Engineer: The target is isopentenyl-diphosphate Delta-isomerase from the Terrabacteria group: MEKWDLYTKDEKKTGKIVNKGALIPKGYYHIIVETLIKHTDGTYLVMQRSYDKKEYPGKYEGSCGGSIKAGETKEEGAIREVFEESGLVINEVTPIYYFIQKDVPAINQGYLAIISTKDKTIKYQKEETINHKWLTLKELKAFIKSDEYNESHASRLGTYLDTLNE

The starting minibinder is: EKVYTIEELRKLFKEKGNPDYELIQYILMMLSDAEEEEELEDPEMRKVDRALREGKLTLKALEEFVEYVKKGRRGESQ

The two are predicted to dock like this:
């Protein structure tokens, strides 16, 4: 099954590997990457969760994310998650935030990826994602406050977005 | 005792300002992402997942599990 390397708070690999979804003991963390995709036309990608999901069914989140697998770097995991969830091929990401929340055994690394392709077609991951939007910065700032957006990520993303001038 | 959906639990804890809110959201995410009970290796987590799937999960049961997770984040050192 999918496996995770466990890290210290300072991102040192511990040598311990667990299955996805294992209870992680105090002092150990897995890494979650969250990539915001911006197109050079000034719009940002958000993607809609399937209505079959138990948590936040039909809500938008954005753009892509998930846990890195054992043996991956953060950048490799971010690039893989973007491809799996959106079909977009990116080659690099830029860090935009880093969070560790109290008592949560996860390190959240936020990234920005910029694409310039003329074709903005999204290839949804079957049974996970059902729709998407390309939103301007102004639209995105408003959208993450709406009932349509998955609020679990809104604070981290909103903090980053508030540093941007437009 | 009242039984709750995942969405109701998320809202209840956020609205009450629970200091464990972020850990609860993480736990609910793990339960939500598990397609099969067998993906959850911890027996106590399986019990919570089963209660949720059967529409029998109470607030008290979830709170007890949260304390179990906090206490049982065992320092399996070296």
């Amino acid at each position: 099954m999918e496996k995770w390397d466990l890290y210290t708070k300072d991102e040192k690999k511990t040598g311990k590997i667990v299955n996805k979804g294992a209870l992680i003991p105090k002092g150990y963390y897995h890494i979650i990457v969250e990539t915001l995709i911006k197109h050079t036309d000034g719009t940002y990608l958000v993607m809609q969760r399937s209505y079959d999901k138990k948590e936040y069914p039909g809500k938008y989140e954005g753009s892509c994310g998930g846990s890195i697998k054992a043996g991956e770097t953060k950048e490799e995991g971010a690039i893989r998650e973007v491809f799996e969830e959106s079909g977009l091929v990116i080659n690099e990401v830029t860090p935009i935030y880093y969070f560790i929340q109290k008592d949560v055994p996860a390190i959240n690394q936020g990234y920005l990826a910029i694409i310039s392709t003329k074709d903005k077609t999204i290839k949804y991951q079957k049974e996970e994602t059902i729709n998407h939007k390309w939103l301007t910065l102004k639209e995105l700032k408003a959208f993450i406050k709406s009932d349509e957006y998955n609020e679990s990520h809104a604070s981290r993303l909103g903090t980053y977005l508030d540093t941007l001038n437009e | 005792e009242k039984v709750y959906t995942i969405e109701e639990l998320r809202k209840l804890f956020k609205e009450k300002g629970n200091p464990d809110y972020e850990l609860i959201q993480y736990i609910l995410m793990m339960l939500s992402d598990a397609e099969e009970e067998e993906e959850l290796e911890d027996p106590e987590m399986r019990k919570v997942d089963r209660a949720l799937r059967e529409g029998k999960l109470t607030l008290k049961a979830l709170e007890e599990f949260v304390e179990y997770v906090k206490k049982g984040r065992r320092g399996e050192s070296q």

Analyst: Nothing here is measured in a lab; both the structures and the effects are computer predictions.

Engineer: What does Y26L do in the binder's second helix?

Analyst: Predicted binding is much weaker. The tyrosine hydrogen-bonds to target H30 and rests against H30, V104, P105 and A106. Leucine lacks both the ring and the hydroxyl, which may explain why the variant has no reliable placement.

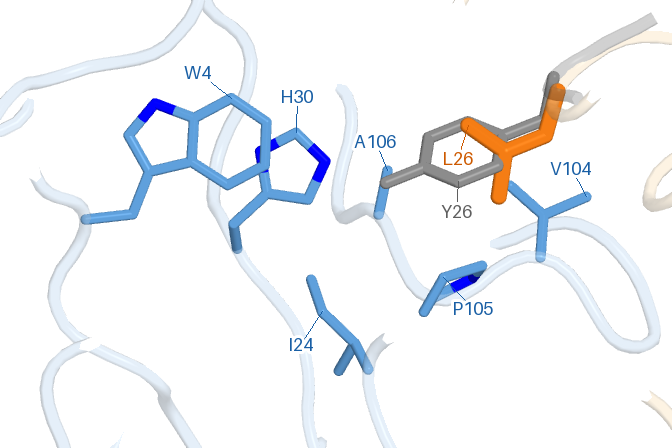
Y26L overlaid on the parent pose near target H30 and P105, with the old side chain gray, the new orange and target residues blue. The close-ups each come from a single predicted structure, whose polar contacts are dashed; some don't hold up in repeat predictions, and the text doesn't count them.

Engineer: And G72V, in the fourth helix?

Analyst: Predicted binding is much stronger, making this the parent sequence. Glycine has no consistent contact, whereas valine meets target L23, plausibly covering more hydrophobic surface. Elsewhere, binder M29 gains contact with target I32, and binder L23 eases off target D103.

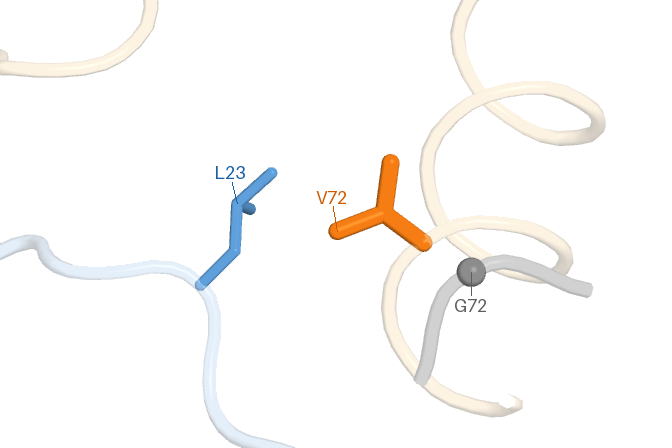
G72V beside target L23.

Engineer: What about V3G with M29R?

Analyst: The predicted effect is strongly negative. Binder V3, in the opening loop, has no stable partner, while M29 in helix two lies against target I32. The variant's pose is uncertain, and neither substitution can be blamed alone.

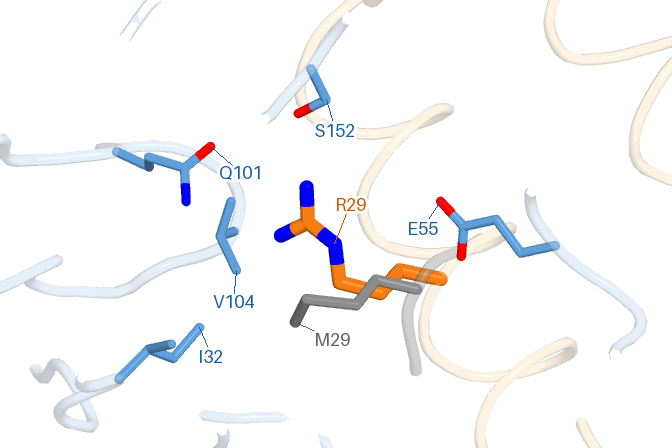
M29R with target I32 and E55.

Engineer: How does Q25D fare in helix two?

Analyst: Predicted binding is essentially unchanged, so the parent sequence stays. Glutamine only grazes target E55, Y56 and S152. Aspartate puts a negative charge near E55, and binder M29 loses target I32, but binder S32 gains a hydrogen bond to the E55 backbone, perhaps compensating.

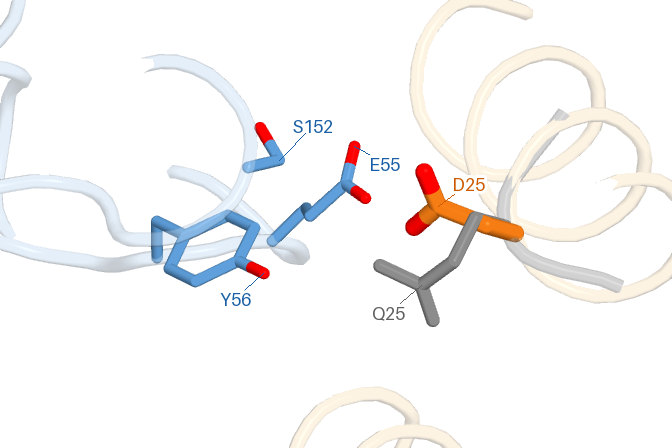
Q25D near target E55, Y56 and S152.

Engineer: Suppose Y26Q, E35I, E41D and D49E come together?

Analyst: Predicted binding is far weaker, with no dependable pose. The substitutions remove the aromatic ring at target H30 and alter binder E41, which hydrogen-bonds to target N19, and binder D49, which pairs with target K54. Given Y26L, the lost tyrosine is a likely contributor.

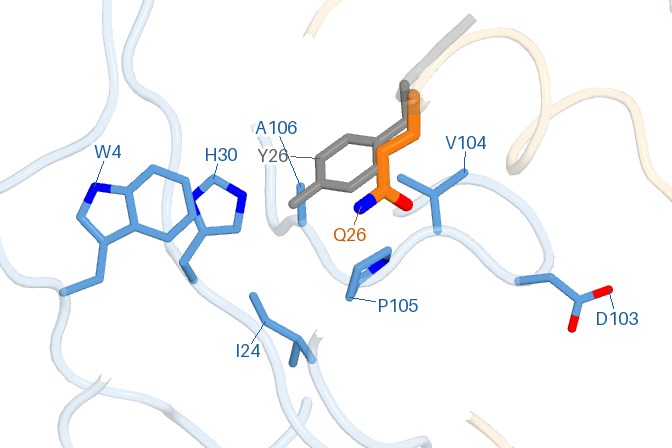
Y26Q overlaid on the parent pose near target H30, V104 and P105.

Engineer: What follows from I6V, L23I, E35K and D49R?

Analyst: The predicted effect is negative. In helix one, the smaller valine keeps target E55 but loses K54. In helix three, arginine gives up aspartate's salt bridge to that same lysine. These losses may outweigh removing the like-charge pairing of binder E35 and target E128. Binder position 23 stays marginal.

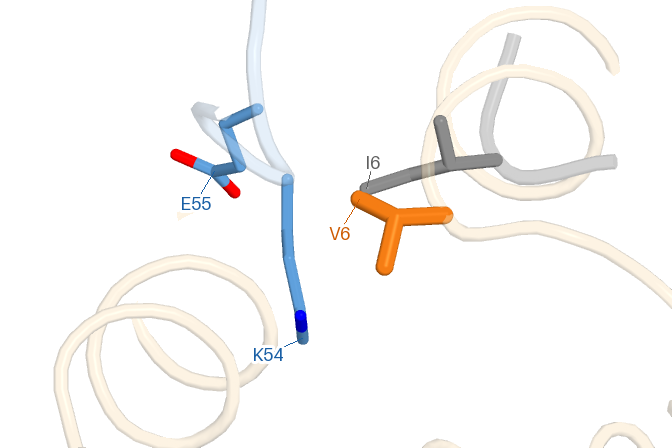
I6V beside target K54 and E55.

Engineer: And the trial with L28A, S32P, Y68I and R73E?

Analyst: Predicted binding weakens sharply, and no trustworthy pose remains. Binder R73, in helix four, hydrogen-bonds to the backbones of target I24, K26 and D103 and contacts P105. Glutamate is shorter and cannot donate arginine's side-chain bonds. Proline could also distort helix two where binder S32 meets target K54 and E55.

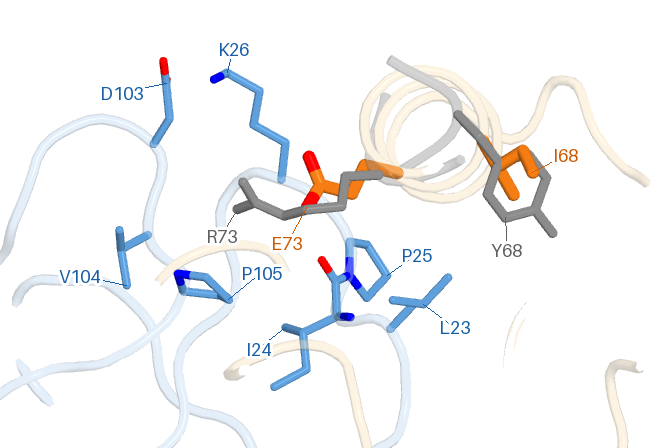
R73E and Y68I overlaid on the parent pose near target L23, I24 and D103.

Engineer: What happens with F13M, M29R, S32A and E36S?

Analyst: Predicted binding is stronger, and all four enter the parent sequence. Binder position 29 trades target I32 for E55, an acidic partner suited to arginine. Alanine only brushes target K54 and E55, binder I6 loses E55, and positions 13 and 36 still lack lasting contacts. No substitution is isolated, but M29R is evidently tolerated in this company.

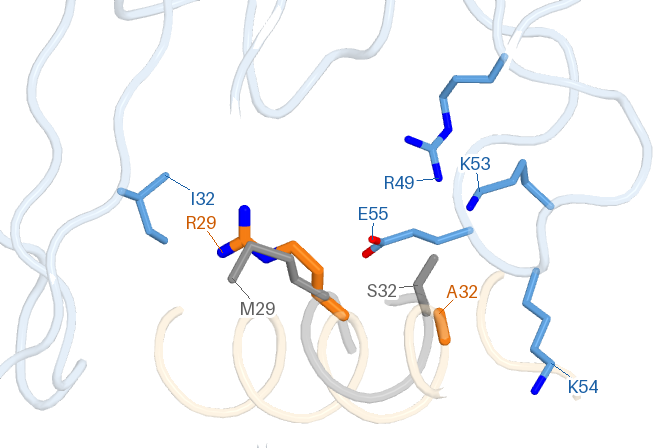
S32A and M29R with target I32, K54 and E55.

Engineer: How about R29H with E41D?

Analyst: The predicted effect is neutral, and neither is kept. Histidine hydrogen-bonds to target E55, while the shorter aspartate in the binder's central loop loses its bond to target N19. Binder D33 gains a salt bridge to target K20, and binder A32 settles against E55, so gains and losses may cancel.

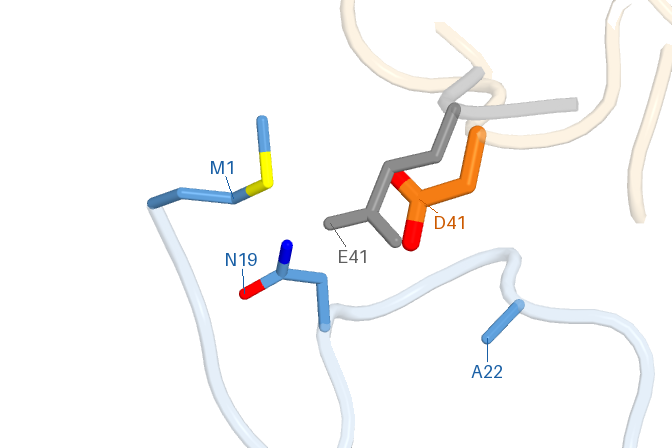
E41D near target M1, N19 and A22.

Engineer: What do R73K and R74L do?

Analyst: They make predicted binding much weaker, leaving the placement unresolved. Lysine keeps the charge but lacks the branched guanidinium group that probably bridges the target I24 and D103 backbones. Binder R74 only skims target K26, though its replacement may matter too.

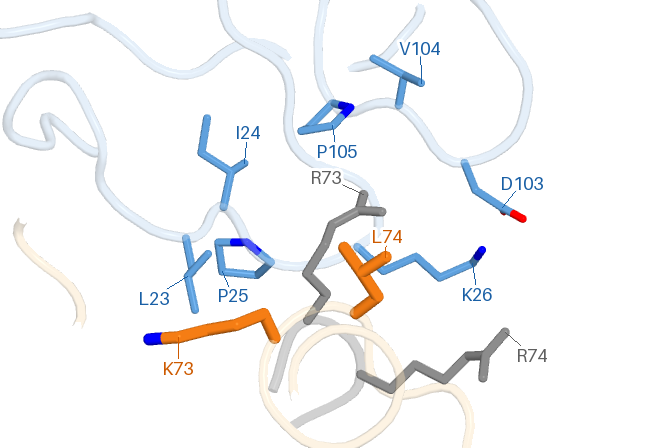
R73K and R74L overlaid on the parent pose near target I24, K26 and D103.

Engineer: And Q25W with D42I?

Analyst: The predicted effect is large and negative, with no credible pose. Tryptophan may crowd target E55, Y56 and S152, which glutamine hardly reaches. Isoleucine could instead disturb the loop where binder D42 meets target L23.

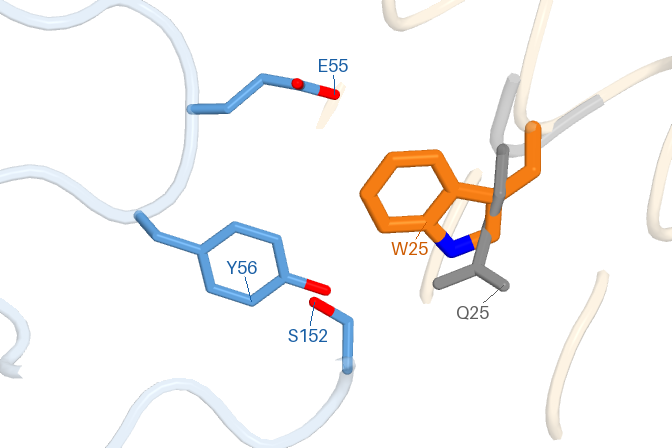
Q25W with target E55, Y56 and S152.

Engineer: What comes of V3G with E7D?

Analyst: Predicted binding is stronger, and both join the parent sequence. In helix one, aspartate keeps the hydrogen bond to the target Y56 backbone while shedding glutamate's packing against E55 and P57. Binder I6 regains target E55, and the backbone of binder A34 bonds to target K54. The shorter side chain may let this region seat better, although glycine could act indirectly. V3G and M29R now coexist, so their earlier failure seems to depend on context, which the contacts do not explain.

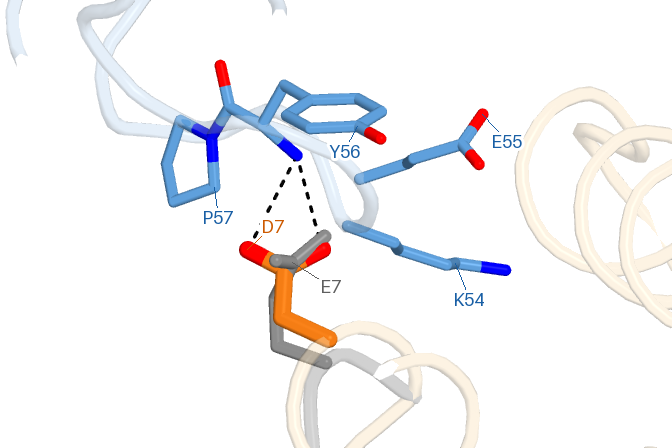
E7D beside target E55, Y56 and P57.

Engineer: What about D7E, Y21F, M45F and R73V?

Analyst: Predicted binding is weaker. Valine reaches target L23 but loses arginine's hydrogen bonds, and binder V72 loses that leucine. Phenylalanine 45 contacts it as methionine does, while position 21 stays off the interface. Glutamate 7 recovers its packing, but binder A34 loses its bond to target K54. The missing hydrogen bonds are a plausible cost.

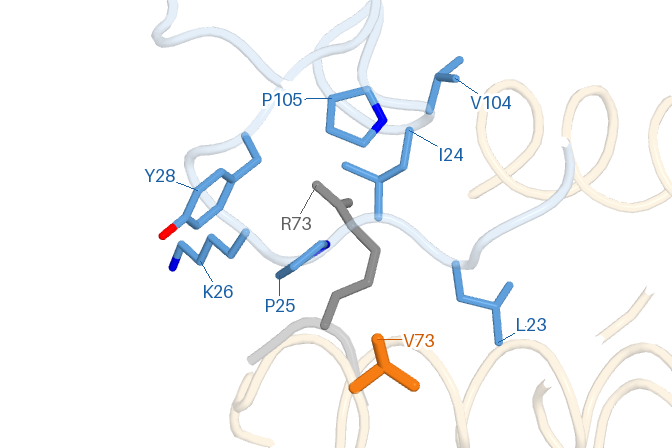
R73V near target L23, I24 and K26.

Engineer: How do D7W, R10N, Y26M and A32Q fare?

Analyst: Predicted binding is far weaker, and the binder cannot be placed reliably. Binder R10, in helix one, forms a salt bridge with target E55 and both hydrogen-bonds to and leans on Y56. Asparagine lacks its charge and reach, and methionine cannot copy tyrosine's bond to target H30. Either loss, or added bulk at positions 7 and 32, could contribute.

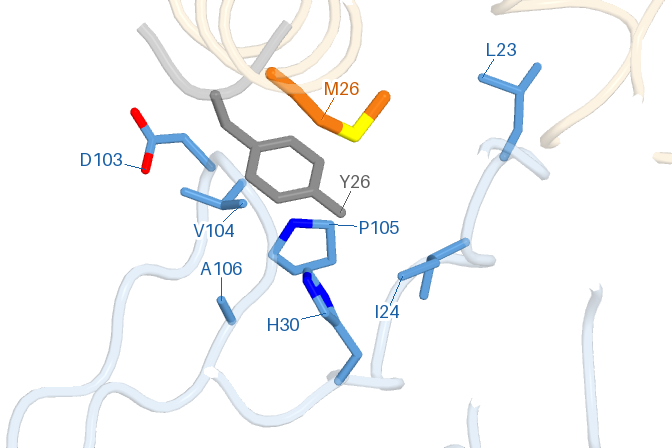
Y26M with target H30, V104, P105 and A106.

Engineer: And E35Y with E38D, in the central loop?

Analyst: The predicted effect is strongly negative, without a settled pose. Binder E35 sits near the like-charged target E128, and binder E38 scarcely reaches target M1. These contacts do not explain the result.

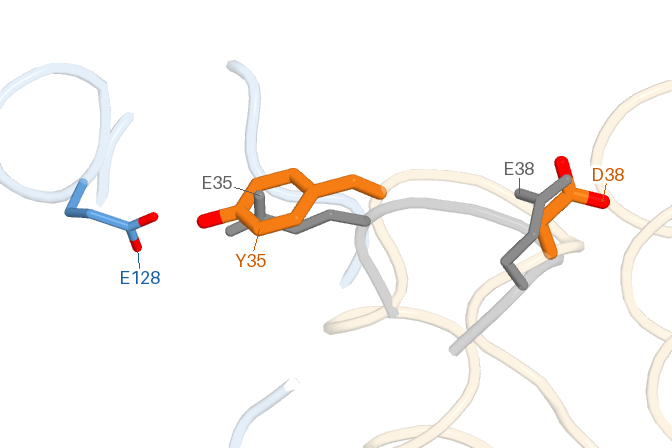
E35Y and E38D with target E128.

Engineer: What does D7F with E39V give?

Analyst: Much weaker predicted binding, and an uncertain pose. Phenylalanine cannot make aspartate's side-chain hydrogen bonds, so the link to the target Y56 backbone is probably lost. Valine may also disturb the loop where binder E39 meets target M1.

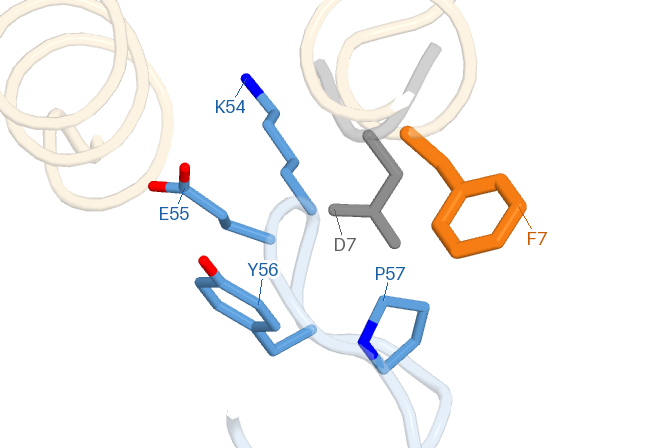
D7F near target E55, Y56 and P57.

Engineer: What about R10M, E39D, E41M and R73A?

Analyst: Predicted binding is much weaker. Methionine 10 loses the salt bridge to target E55 and the bond to Y56, while aspartate 39 only grazes target M1. Methionine 41 touches target N19 without a hydrogen bond. Alanine 73 keeps the backbone bond to target K26 but loses those to I24 and D103. Gains elsewhere, including a salt bridge from binder K14 to target E151, apparently cannot repay these polar losses.

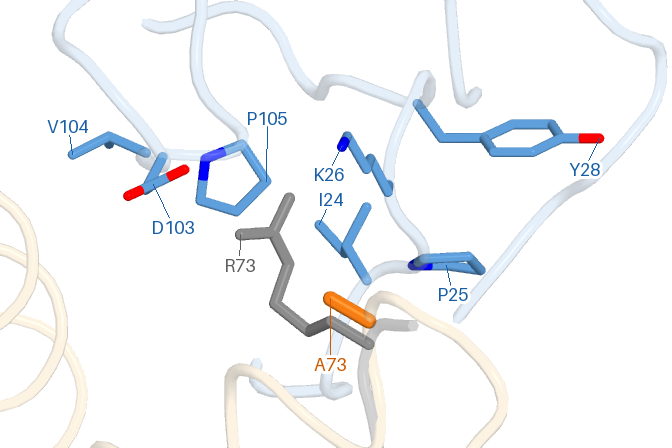
R73A with target I24, P25, K26 and D103.

Engineer: Which design ranks highest overall?

Analyst: The one carrying V3G, E7D, F13M, M29R, S32A, E36S and G72V, with a confidently modelled interface and much stronger predicted binding than the start: EKGYTIDELRKLMKEKGNPDYELIQYILRMLADAESEEELEDPEMRKVDRALREGKLTLKALEEFVEYVKKVRRGESQ

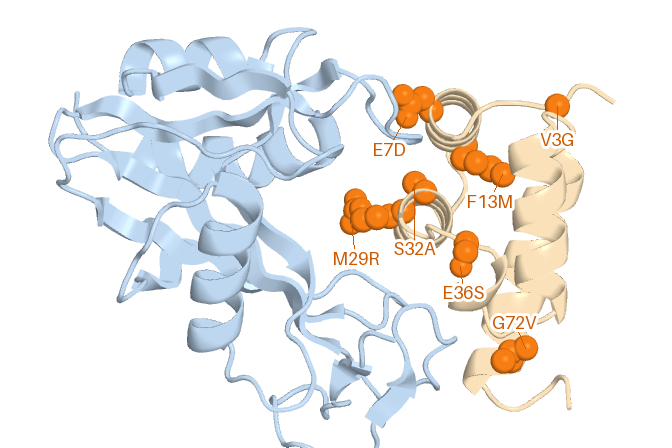
The final complex, with the target pale blue, the binder pale orange and side chains that differ from the start as orange spheres.

Engineer: What does this target want from a binder?

Analyst: The predictions favor tyrosine at binder position 26, against target H30 and V104 to A106, and arginine at 73, bonding to the target backbone. They favor hydrophobic side chains around target L23, supplied by binder M45, V69 and V72. Along target K54 to Y56, they favor binder I6 for packing, a short hydrogen-bond acceptor at 7, and arginines at 10 and 29 pairing with E55, though histidine at 29 appears tolerated. Only Y26 and V72 are supported by single substitutions; the rest is inferred from combinations and contacts.

The predictions argue against replacing binder Y26, R10 or R73. More tentatively, they disfavor bulky aromatics at 7 or 25, proline at 32, and hydrophobic replacements for the acidic loop residues at 35, 39, 41 and 42.